Client: The target is the ribosome association toxin RatA from Chloroflexota, possibly a single domain of it: MYTLQYERVIQAPPDVVWAVISDVERYAEYAPNLSKAVKTSDSTTPTRTCWDTDGRSWNEACVMWEEGEGYAYLVDTTPGDYPYPVTQLKGTWTMQPRQDGVLVTMRFDMTFKYPVPIAWLLFRLGARGFYKTIAELMDNWEAEMLKRARLRRAA

The starting binder is a nanobody: QVQLQESGGGLVQPGGSLRLSCAASGLTDSIHIMSWYRQAPGKERELVATTLNSYSNQQYADSVKGRFTISRDNAKNTVSLQMNSLKPEDTAVYYCNLLAFRGGRTDTYWGQGTQVTVSS

Folding the sequences together gives this model.
């Protein structure tokens, strides 16, 4: 099991932070690696489909939802045409109000389809690009959160 | 497009040495992880040794550490496995493997295998 984690303290009200991060259908507007994200089921296990900027797609299932606190999506890696070298990928997004702002955390847990020495090499090779992507996502989220907070104060 | 050609297998007495070689052709501009795997009769295929485009980041199975050495000649696109102090339990078909990593994706290529037999 390999993990990447990124976090940032955001200077915005907690309800504004939650409103932005919990809008999961607009996730692709913030994530630089995605072109589209569409909710595909509102059953007891909500799902969405994501497309990357190269037009490849995959399905994800919401496996945790705690209103105002966080959520998690599990990527469906079982289709034979799934393009990435992982057998499990779970994303978890959380927020925690603090004295110095709102701590937003993104955590990604993954396993690879290759033996441990090769899995370690693939993790090392991909982590920098993956980290850059989630930092840009956080920049875009923060910009929207700060914009909404300003507009609310001016109203 | 990528093709792998193994050579160097054979029959050897316990304590002997062999050197396997794998020549790769049709390589693209990507990161290449080159590895040796082996499969003994009735067992699953297992990783023996692996390396990147450079001689750093070499990794070995515990069972061969100190006895086997993986090396790579990037000018000839070859990877070699020097096998010393061979034991009967090293008897297997040895496979060259190339993993091409580009843009978060991997493509996997296998050689046809070469038999190594260590007589007991």
């Amino acid at each position: 099991m390999y993990t990447l984690q990124y976090e940032r303290v955001i200077q915005a009200p907690p309800d504004v932070v939650w409103a932005v991060i919990s809008d999961v259908e607009r996730y692709a507007e913030y994530a630089p690696n995605l072109s589209k994200a569409v909710k595909t089921s509102d059953s007891t296990t909500p799902t969405r489909t994501c497309w990357d900027t190269d037009g490849r797609s995959w399905n994800e299932a919401c496996v945790m939802w705690e209103e105002g606190e966080g959520y998690a999506y599990l990527v469906d890696t079982t289709p034979g045409d799934y393009p990435y070298p992982v057998t499990q990928l779970k994303g978890t997004w959380t927020m925690q109000p603090r004295q110095d702002g709102v701590l937003v955390t993104m955590r990604f847990d993954m396993t690879f389809k290759y033996p441990v020495p090769i899995a370690w090499l693939l993790f090392r090779l991909g982590a920098r690009g993956f980290y850059k992507t989630i930092a840009e996502l956080m920049d875009n989220w923060e910009a929207e959160m700060l914009k909404r907070a300003r507009l609310r104060r001016a109203a | 497009q990528v093709q792998l050609q193994e050579s160097g297998g054979g029959l050897v007495q316990p304590g002997g040495s062999l050197r396997l070689s794998c020549a790769a052709s049709g390589l693209t501009d990507s990161i290449h992880i080159m590895s040796w795997y082996r499969q003994a009769p009735g067992k699953e295929r297992e990783l023996v040794a692996t390396t990147l485009n450079s001689y750093s980041n070499q990794q070995y199975a515990d069972s061969v550490k100190g006895r086997f050495t993986i090396s790579r000649d990037n000018a000839k696109n070859t990877v070699s496995l020097q096998m010393n102090s061979l034991k009967p339990e090293d008897t297997a078909v040895y496979y060259c493997n190339l993993l091409a990593f580009r843009g978060g994706r991997t493509d996997t290529y296998w050689g046809q295998g070469t038999q190594v037999t260590v007589s007991s």

How does it sit?

Consultant: Every structure and binding effect here comes from computation, not experiment. Numbering is sequential along each chain. The binder's Ile31, Ile33, Leu47, Thr50, Leu52 and Phe101 cover a hydrophobic helical face formed by the target's Pro117, Ile118, Leu121, Leu122 and Leu125. CDR3 also reaches the target's loop residues Tyr84, Pro85 and Tyr114. Each trial is compared with the template, the best design so far.

Client: What does Ile33Leu + Phe101Met do? Both original residues touch the target's Leu122, with Ile33 also on Leu121 and Phe101 on Leu125.

Consultant: It is predicted to destabilize the complex severely. No reliable pose emerges, so neither substitution can be singled out.

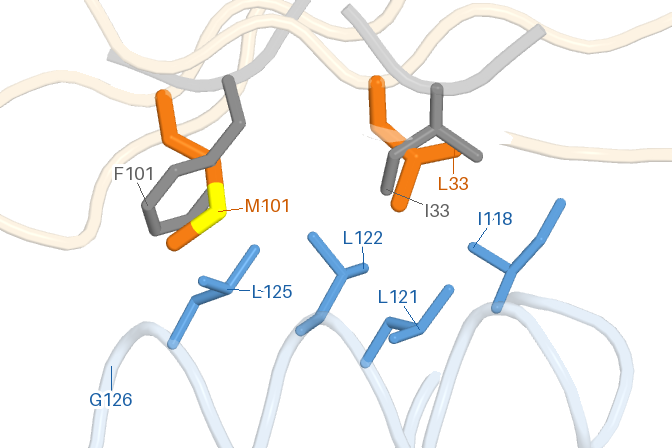
Ile33Leu + Phe101Met near target Leu121, Leu122 and Leu125, with old side chains gray, new ones orange and target residues blue. Each close-up shows one of several predicted models, with close polar atoms joined by dashes; the description keeps to bonds found in a majority of the models.

Client: And Phe101Leu + Arg105Glu? Arg105, in CDR3, lies against the target's Tyr84, near its similarly charged Arg56.

Consultant: The predicted effect is strongly negative, and the binder's placement becomes uncertain. Glutamate might relieve repulsion from Arg56, but acidic target residues nearby may repel it in turn.

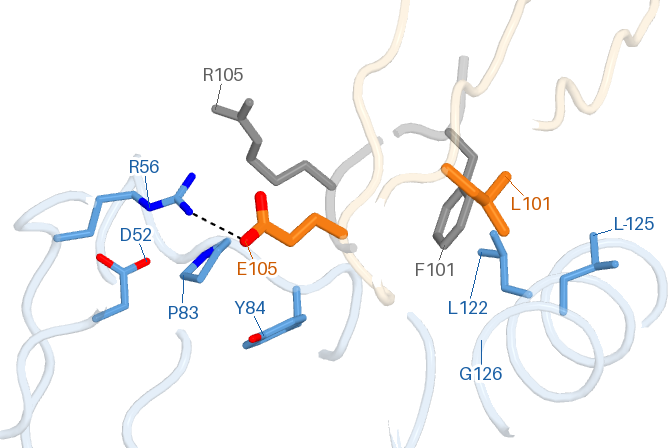
Phe101Leu + Arg105Glu near target Asp52, Arg56, Tyr84, Leu122 and Leu125.

Client: What about Leu52Thr + Gly103Ala? Leu52, in CDR2, rests on the target's Leu121, while Gly103 grazes Tyr84.

Consultant: The pair is predicted to be harmless, though no gain. Thr52 only brushes Leu121 and Ala103 still grazes Tyr84, suggesting that leucine's packing is dispensable.

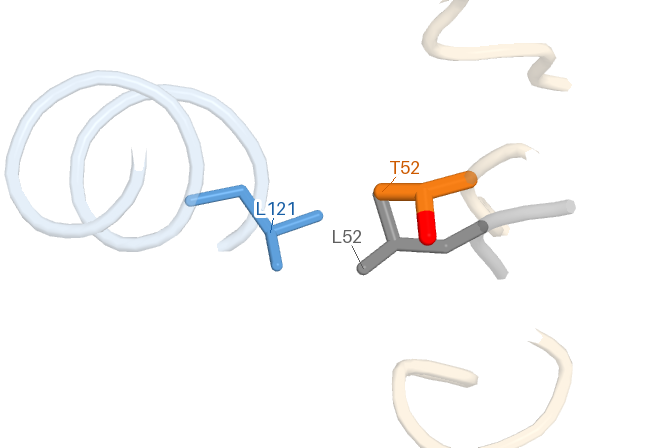
Leu52Thr beside target Leu121.

Client: How about Phe101Ile + Gly103Ser + Thr108Asn, all in CDR3? Thr108 hydrogen-bonds to the target's Tyr114.

Consultant: The modelled interaction gets much weaker. Without a trustworthy pose, contacts cannot explain why.

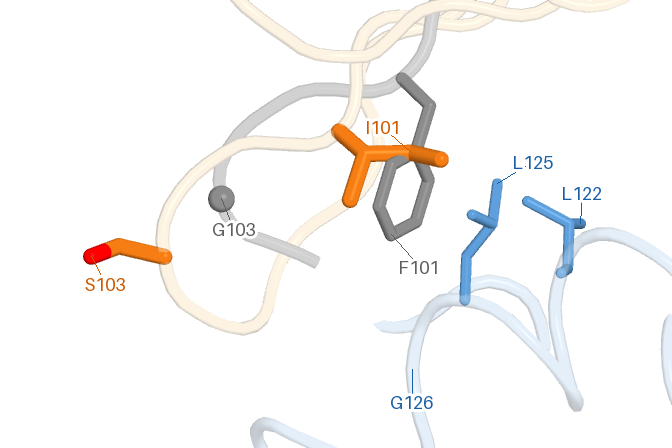
Phe101Ile + Gly103Ser with target Leu122, Leu125 and Gly126.

Client: Take Leu99Lys + Thr106Val. Leu99 leans on the target's Tyr114; Thr106 hydrogen-bonds to that tyrosine and touches Pro85 and Leu122.

Consultant: This is predicted to diminish binding sharply, with no dependable pose. Placing lysine's charge in a hydrophobic patch is a plausible cause, though valine also gives up a hydroxyl.

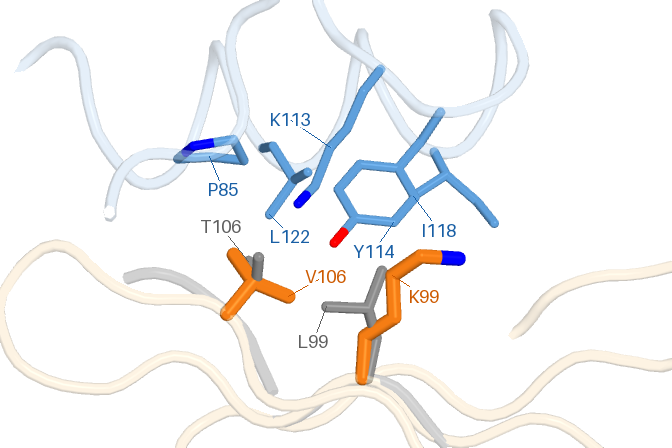
Leu99Lys + Thr106Val, laid onto the template's pose, near target Pro85, Tyr114 and Leu122.

Client: What happens with Leu52Asp + Ser56Gly in CDR2? Leu52 sits on the target's Leu121, and Ser56 has no lasting contact.

Consultant: It is predicted to boost binding and becomes the template. Asp52 hardly reaches Leu121, but the binder's Tyr55 now meets Leu125. Aspartate and glycine both suit turns, so the loop may present Tyr55 better.

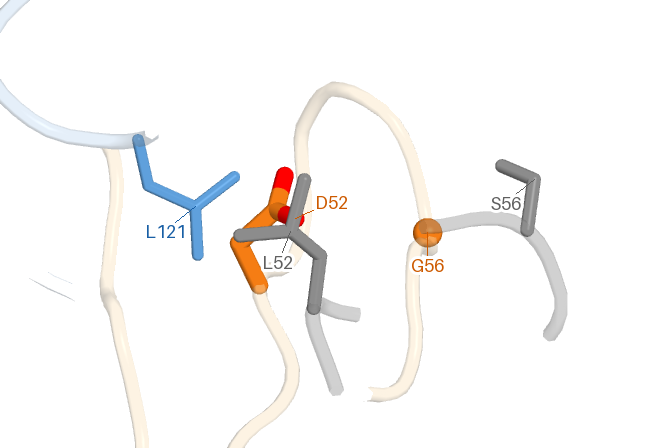
Leu52Asp + Ser56Gly with target Leu121.

Client: And Tyr55Gly + Phe101Ile + Thr106Val? Here Tyr55 covers the target's Arg124 and Leu125, Phe101 spans Leu122, Leu125 and Gly126, and Thr106 touches Pro85.

Consultant: The modelled interaction stays about level, so the template stands. Gly55 loses contact, Ile101 retains only Leu122, and Val106 keeps Pro85. New packing may compensate: the binder's Thr50 and Asn57 reach Leu121, and Asn57 also meets Trp120.

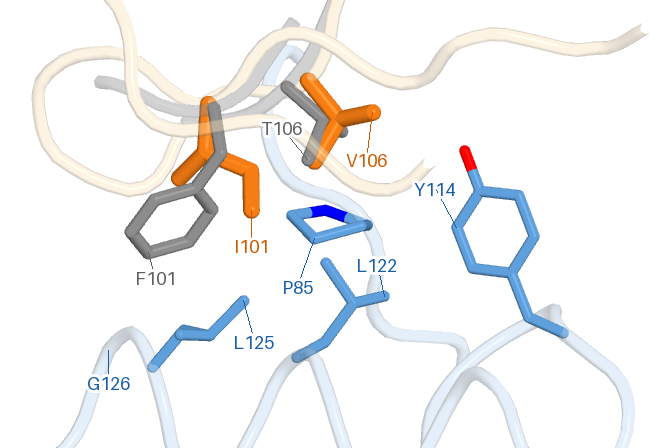
Phe101Ile + Thr106Val near target Pro85, Leu122 and Leu125.

Client: What of Ser35His + Gly103Val? The old residues just skim the target's Ile118 and Tyr84, respectively.

Consultant: That is predicted to be harmful, and the pose is unresolved. Either larger side chain may lack room, although Ala103 appears tolerated.

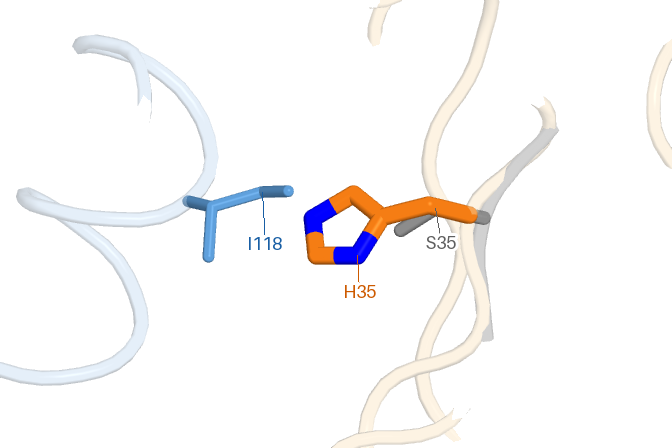
Ser35His, laid onto the template's pose, beside target Ile118.

Client: How does Arg105Ala + Thr108Pro fare? In this template Arg105 touches the target's Pro83 and Tyr84 and forms a salt bridge with Asp54, close to Arg56. Thr108 grazes Tyr114.

Consultant: It is predicted to stabilize the complex, and both substitutions carry forward. Ala105 keeps the packing, the binder's Arg102 takes over the Asp54 bridge, and Asn57 gains Leu121. Pro108 still grazes Tyr114. Less repulsion from Arg56 or a stiffer CDR3 could explain the gain.

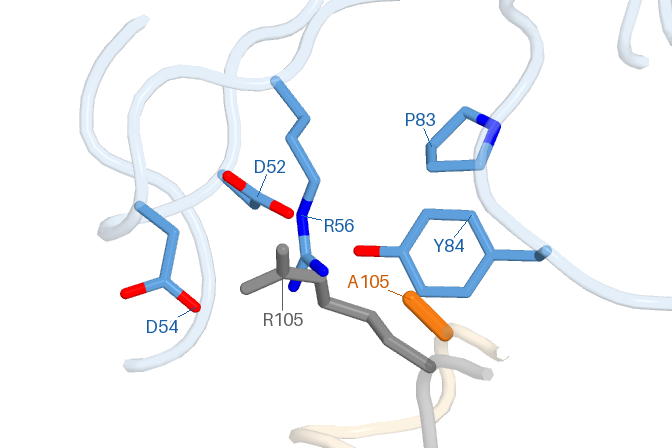
Arg105Ala near target Asp54, Arg56, Pro83 and Tyr84.

Client: And Leu99Met + Phe101Met? Leu99 contacts the target's Tyr114, and Phe101 its Leu122 and Leu125.

Consultant: The predicted effect is negative. Both methionines keep those partners, Met99 adds Leu122, and the binder's Asp52 reaches Leu125, but its Tyr37 leaves Ile118. Flexible methionines may cost more to hold in place.

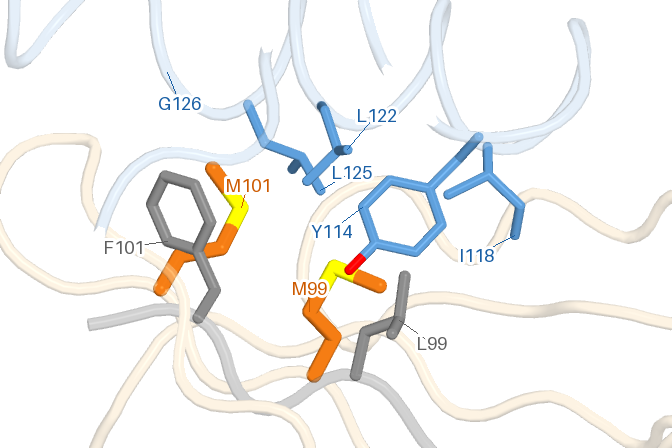
Leu99Met + Phe101Met near target Tyr114, Leu122 and Leu125.

Client: What about Ile31Met + Ile33Leu in CDR1? Both isoleucines touch the target's Leu125, and Ile33 also covers Leu121 and Leu122.

Consultant: The modelled interaction gets weaker. Met31 keeps Leu125, but Leu33 loses it. The binder's Gln59 gains Leu121, while Tyr55 loses its packing and backbone hydrogen bond with Arg124. Isoleucine's branching may fit this helix better.

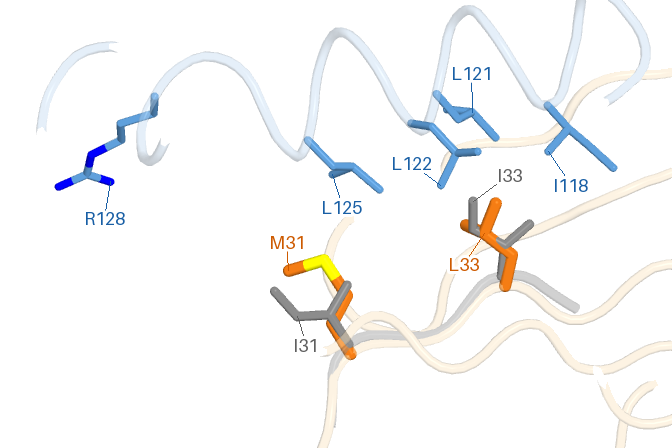
Ile31Met + Ile33Leu against target Leu121, Leu122 and Leu125.

Client: Consider Tyr55Phe + Phe101Met. Tyr55 lies along the target's Arg124, Leu125 and Arg128, hydrogen-bonding to Arg128 and the Arg124 backbone. Phe101 covers Leu122 and Leu125.

Consultant: Together they are predicted to be very harmful, leaving no credible pose. The missing hydroxyl may matter, but Met101 appears in other setbacks, and an earlier template tolerates Gly55 alongside other substitutions.

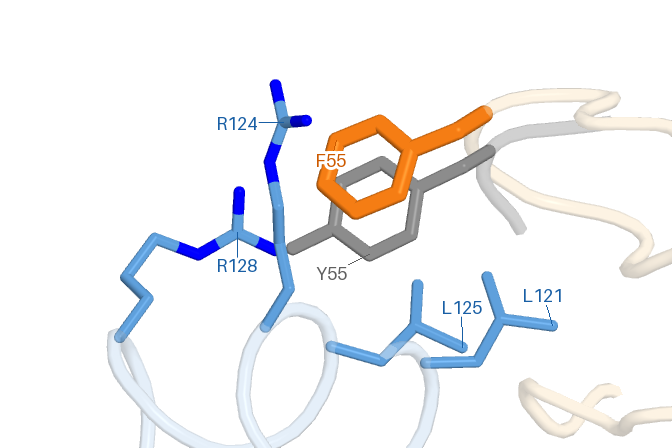
Tyr55Phe near target Arg124, Leu125 and Arg128.

Client: And His32Asn + Thr106Val? His32 has no persistent contact. Thr106 touches the target's Pro85 and shares a backbone hydrogen bond with Pro83.

Consultant: The predicted effect is neutral, and neither is kept. Asn32 stays out of contact, while Val106 preserves both interactions and adds Leu122. Valine resembles threonine in shape, and a backbone bond needs no hydroxyl.

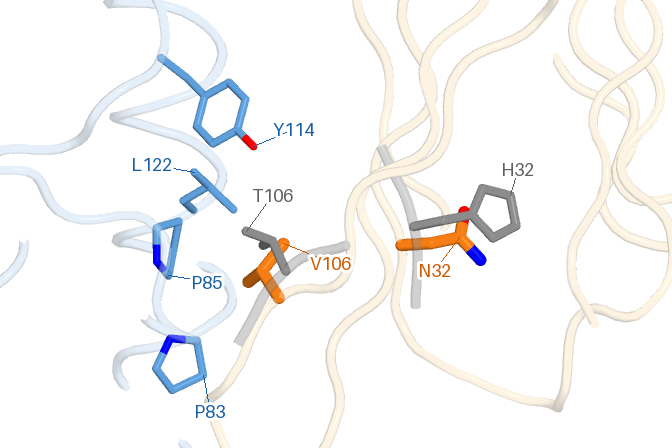
His32Asn + Thr106Val with target Pro83, Pro85 and Leu122.

Client: What does Ile33Leu + Ala105Glu + Pro108Val give? Ile33 spans the target's helical leucines, Ala105 meets Pro83 and Tyr84, and Pro108 skims Tyr114.

Consultant: It is predicted to diminish binding greatly, with no convincing placement. Leu33 and Glu105 each recur in setbacks, making them suspects, though neither is tested alone.

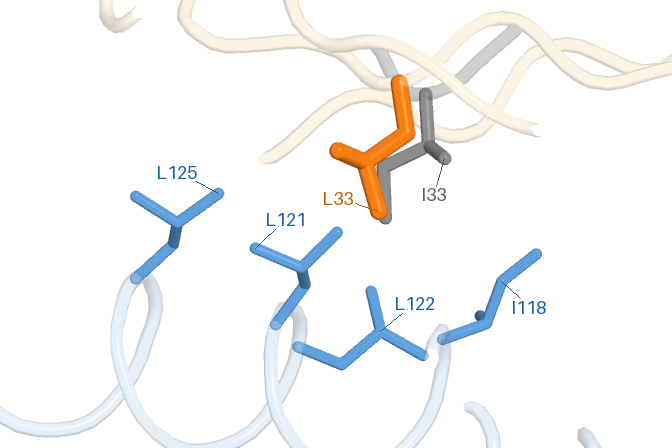
Ile33Leu near target Leu121, Leu122 and Leu125.

Client: How about Asn57Glu + Phe101Leu + Thr106Val? Asn57 touches the target's Leu121, Phe101 its Leu122 and Leu125, and Thr106 its Pro83 and Pro85.

Consultant: The modelled interaction gets stronger, making this the template. Glu57 forms a salt bridge with Arg124, while Leu101 and Val106 preserve the existing contacts. The charge pair is a likely contributor, but is not isolated. Leu101's presence here also suggests Glu105 is the trouble in their earlier pairing.

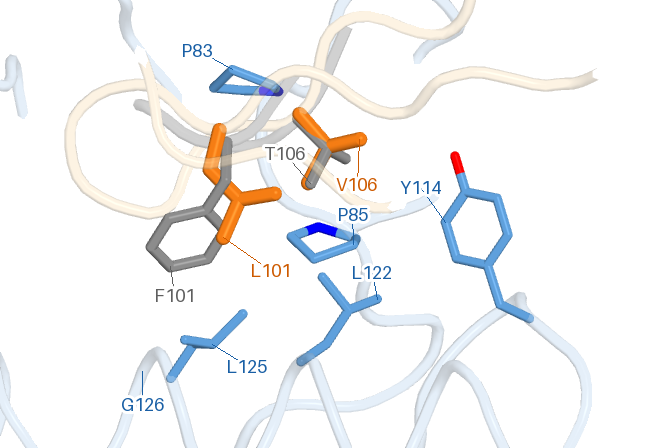
Phe101Leu + Thr106Val near target Pro83, Pro85, Leu122 and Leu125.

Client: And Thr50Ser + Val106Phe? Thr50 presses on the target's Ile118; Val106 touches Pro85 and holds the backbone bond to Pro83.

Consultant: This is predicted to destabilize the complex. Ser50 scarcely reaches Ile118, and Phe106 leaves the prolines for Leu122, Leu125 and Gly126. The binder's Tyr37 gains Tyr114 and Pro115, and Asn97 hydrogen-bonds to Tyr114. However, Leu47 loses Pro115 and Pro117, and Tyr55 its bond to the Arg124 backbone. The bulky ring may shift the whole binder.

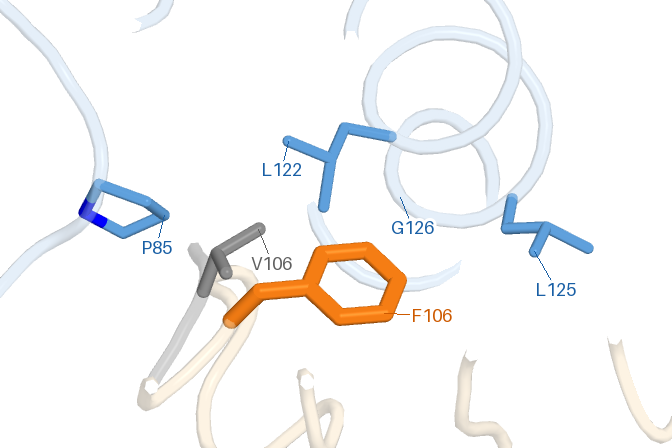
Val106Phe, with the old binder laid onto the new pose, near target Pro85, Leu122 and Leu125.

Client: Which design is best overall?

Consultant: The one carrying Leu52Asp + Ser56Gly + Asn57Glu + Phe101Leu + Arg105Ala + Thr106Val + Thr108Pro: QVQLQESGGGLVQPGGSLRLSCAASGLTDSIHIMSWYRQAPGKERELVATTDNSYGEQQYADSVKGRFTISRDNAKNTVSLQMNSLKPEDTAVYYCNLLALRGGAVDPYWGQGTQVTVSS

It is predicted to bind far better than the start, with moderate confidence in the interface.

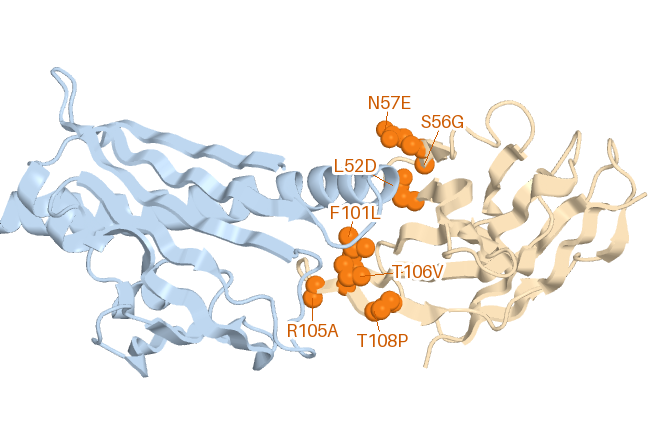
The final complex, with the target pale blue, the binder pale orange and side chains differing from the start as orange spheres.

Client: What does this target want from a binder?

Consultant: The predictions favor close hydrophobic cover of its helix. The binder's Ile31, Ile33 and Leu101 share the target's Leu121, Leu122 and Leu125, while Tyr37, Leu47 and Thr50 surround Ile118, and Leu99 meets Tyr114.

At the helix's basic edge, they favor polar partners: the binder's Glu57 pairs with Arg124, Tyr55 hydrogen-bonds to that residue's backbone, and Ser54 to Arg128. Turn-friendly Asp52 and Gly56 may support this arrangement. Against the target's Pro83 to Pro85 loop, they favor small, uncharged residues such as Ala105 and Val106, possibly steadied by Pro108.

They disfavor designs with leucine at binder position 33, lysine at 99, methionine at 101, glutamate at 105, or added bulk at 35 or 106. Since every trial combines substitutions, these individual preferences remain inferences.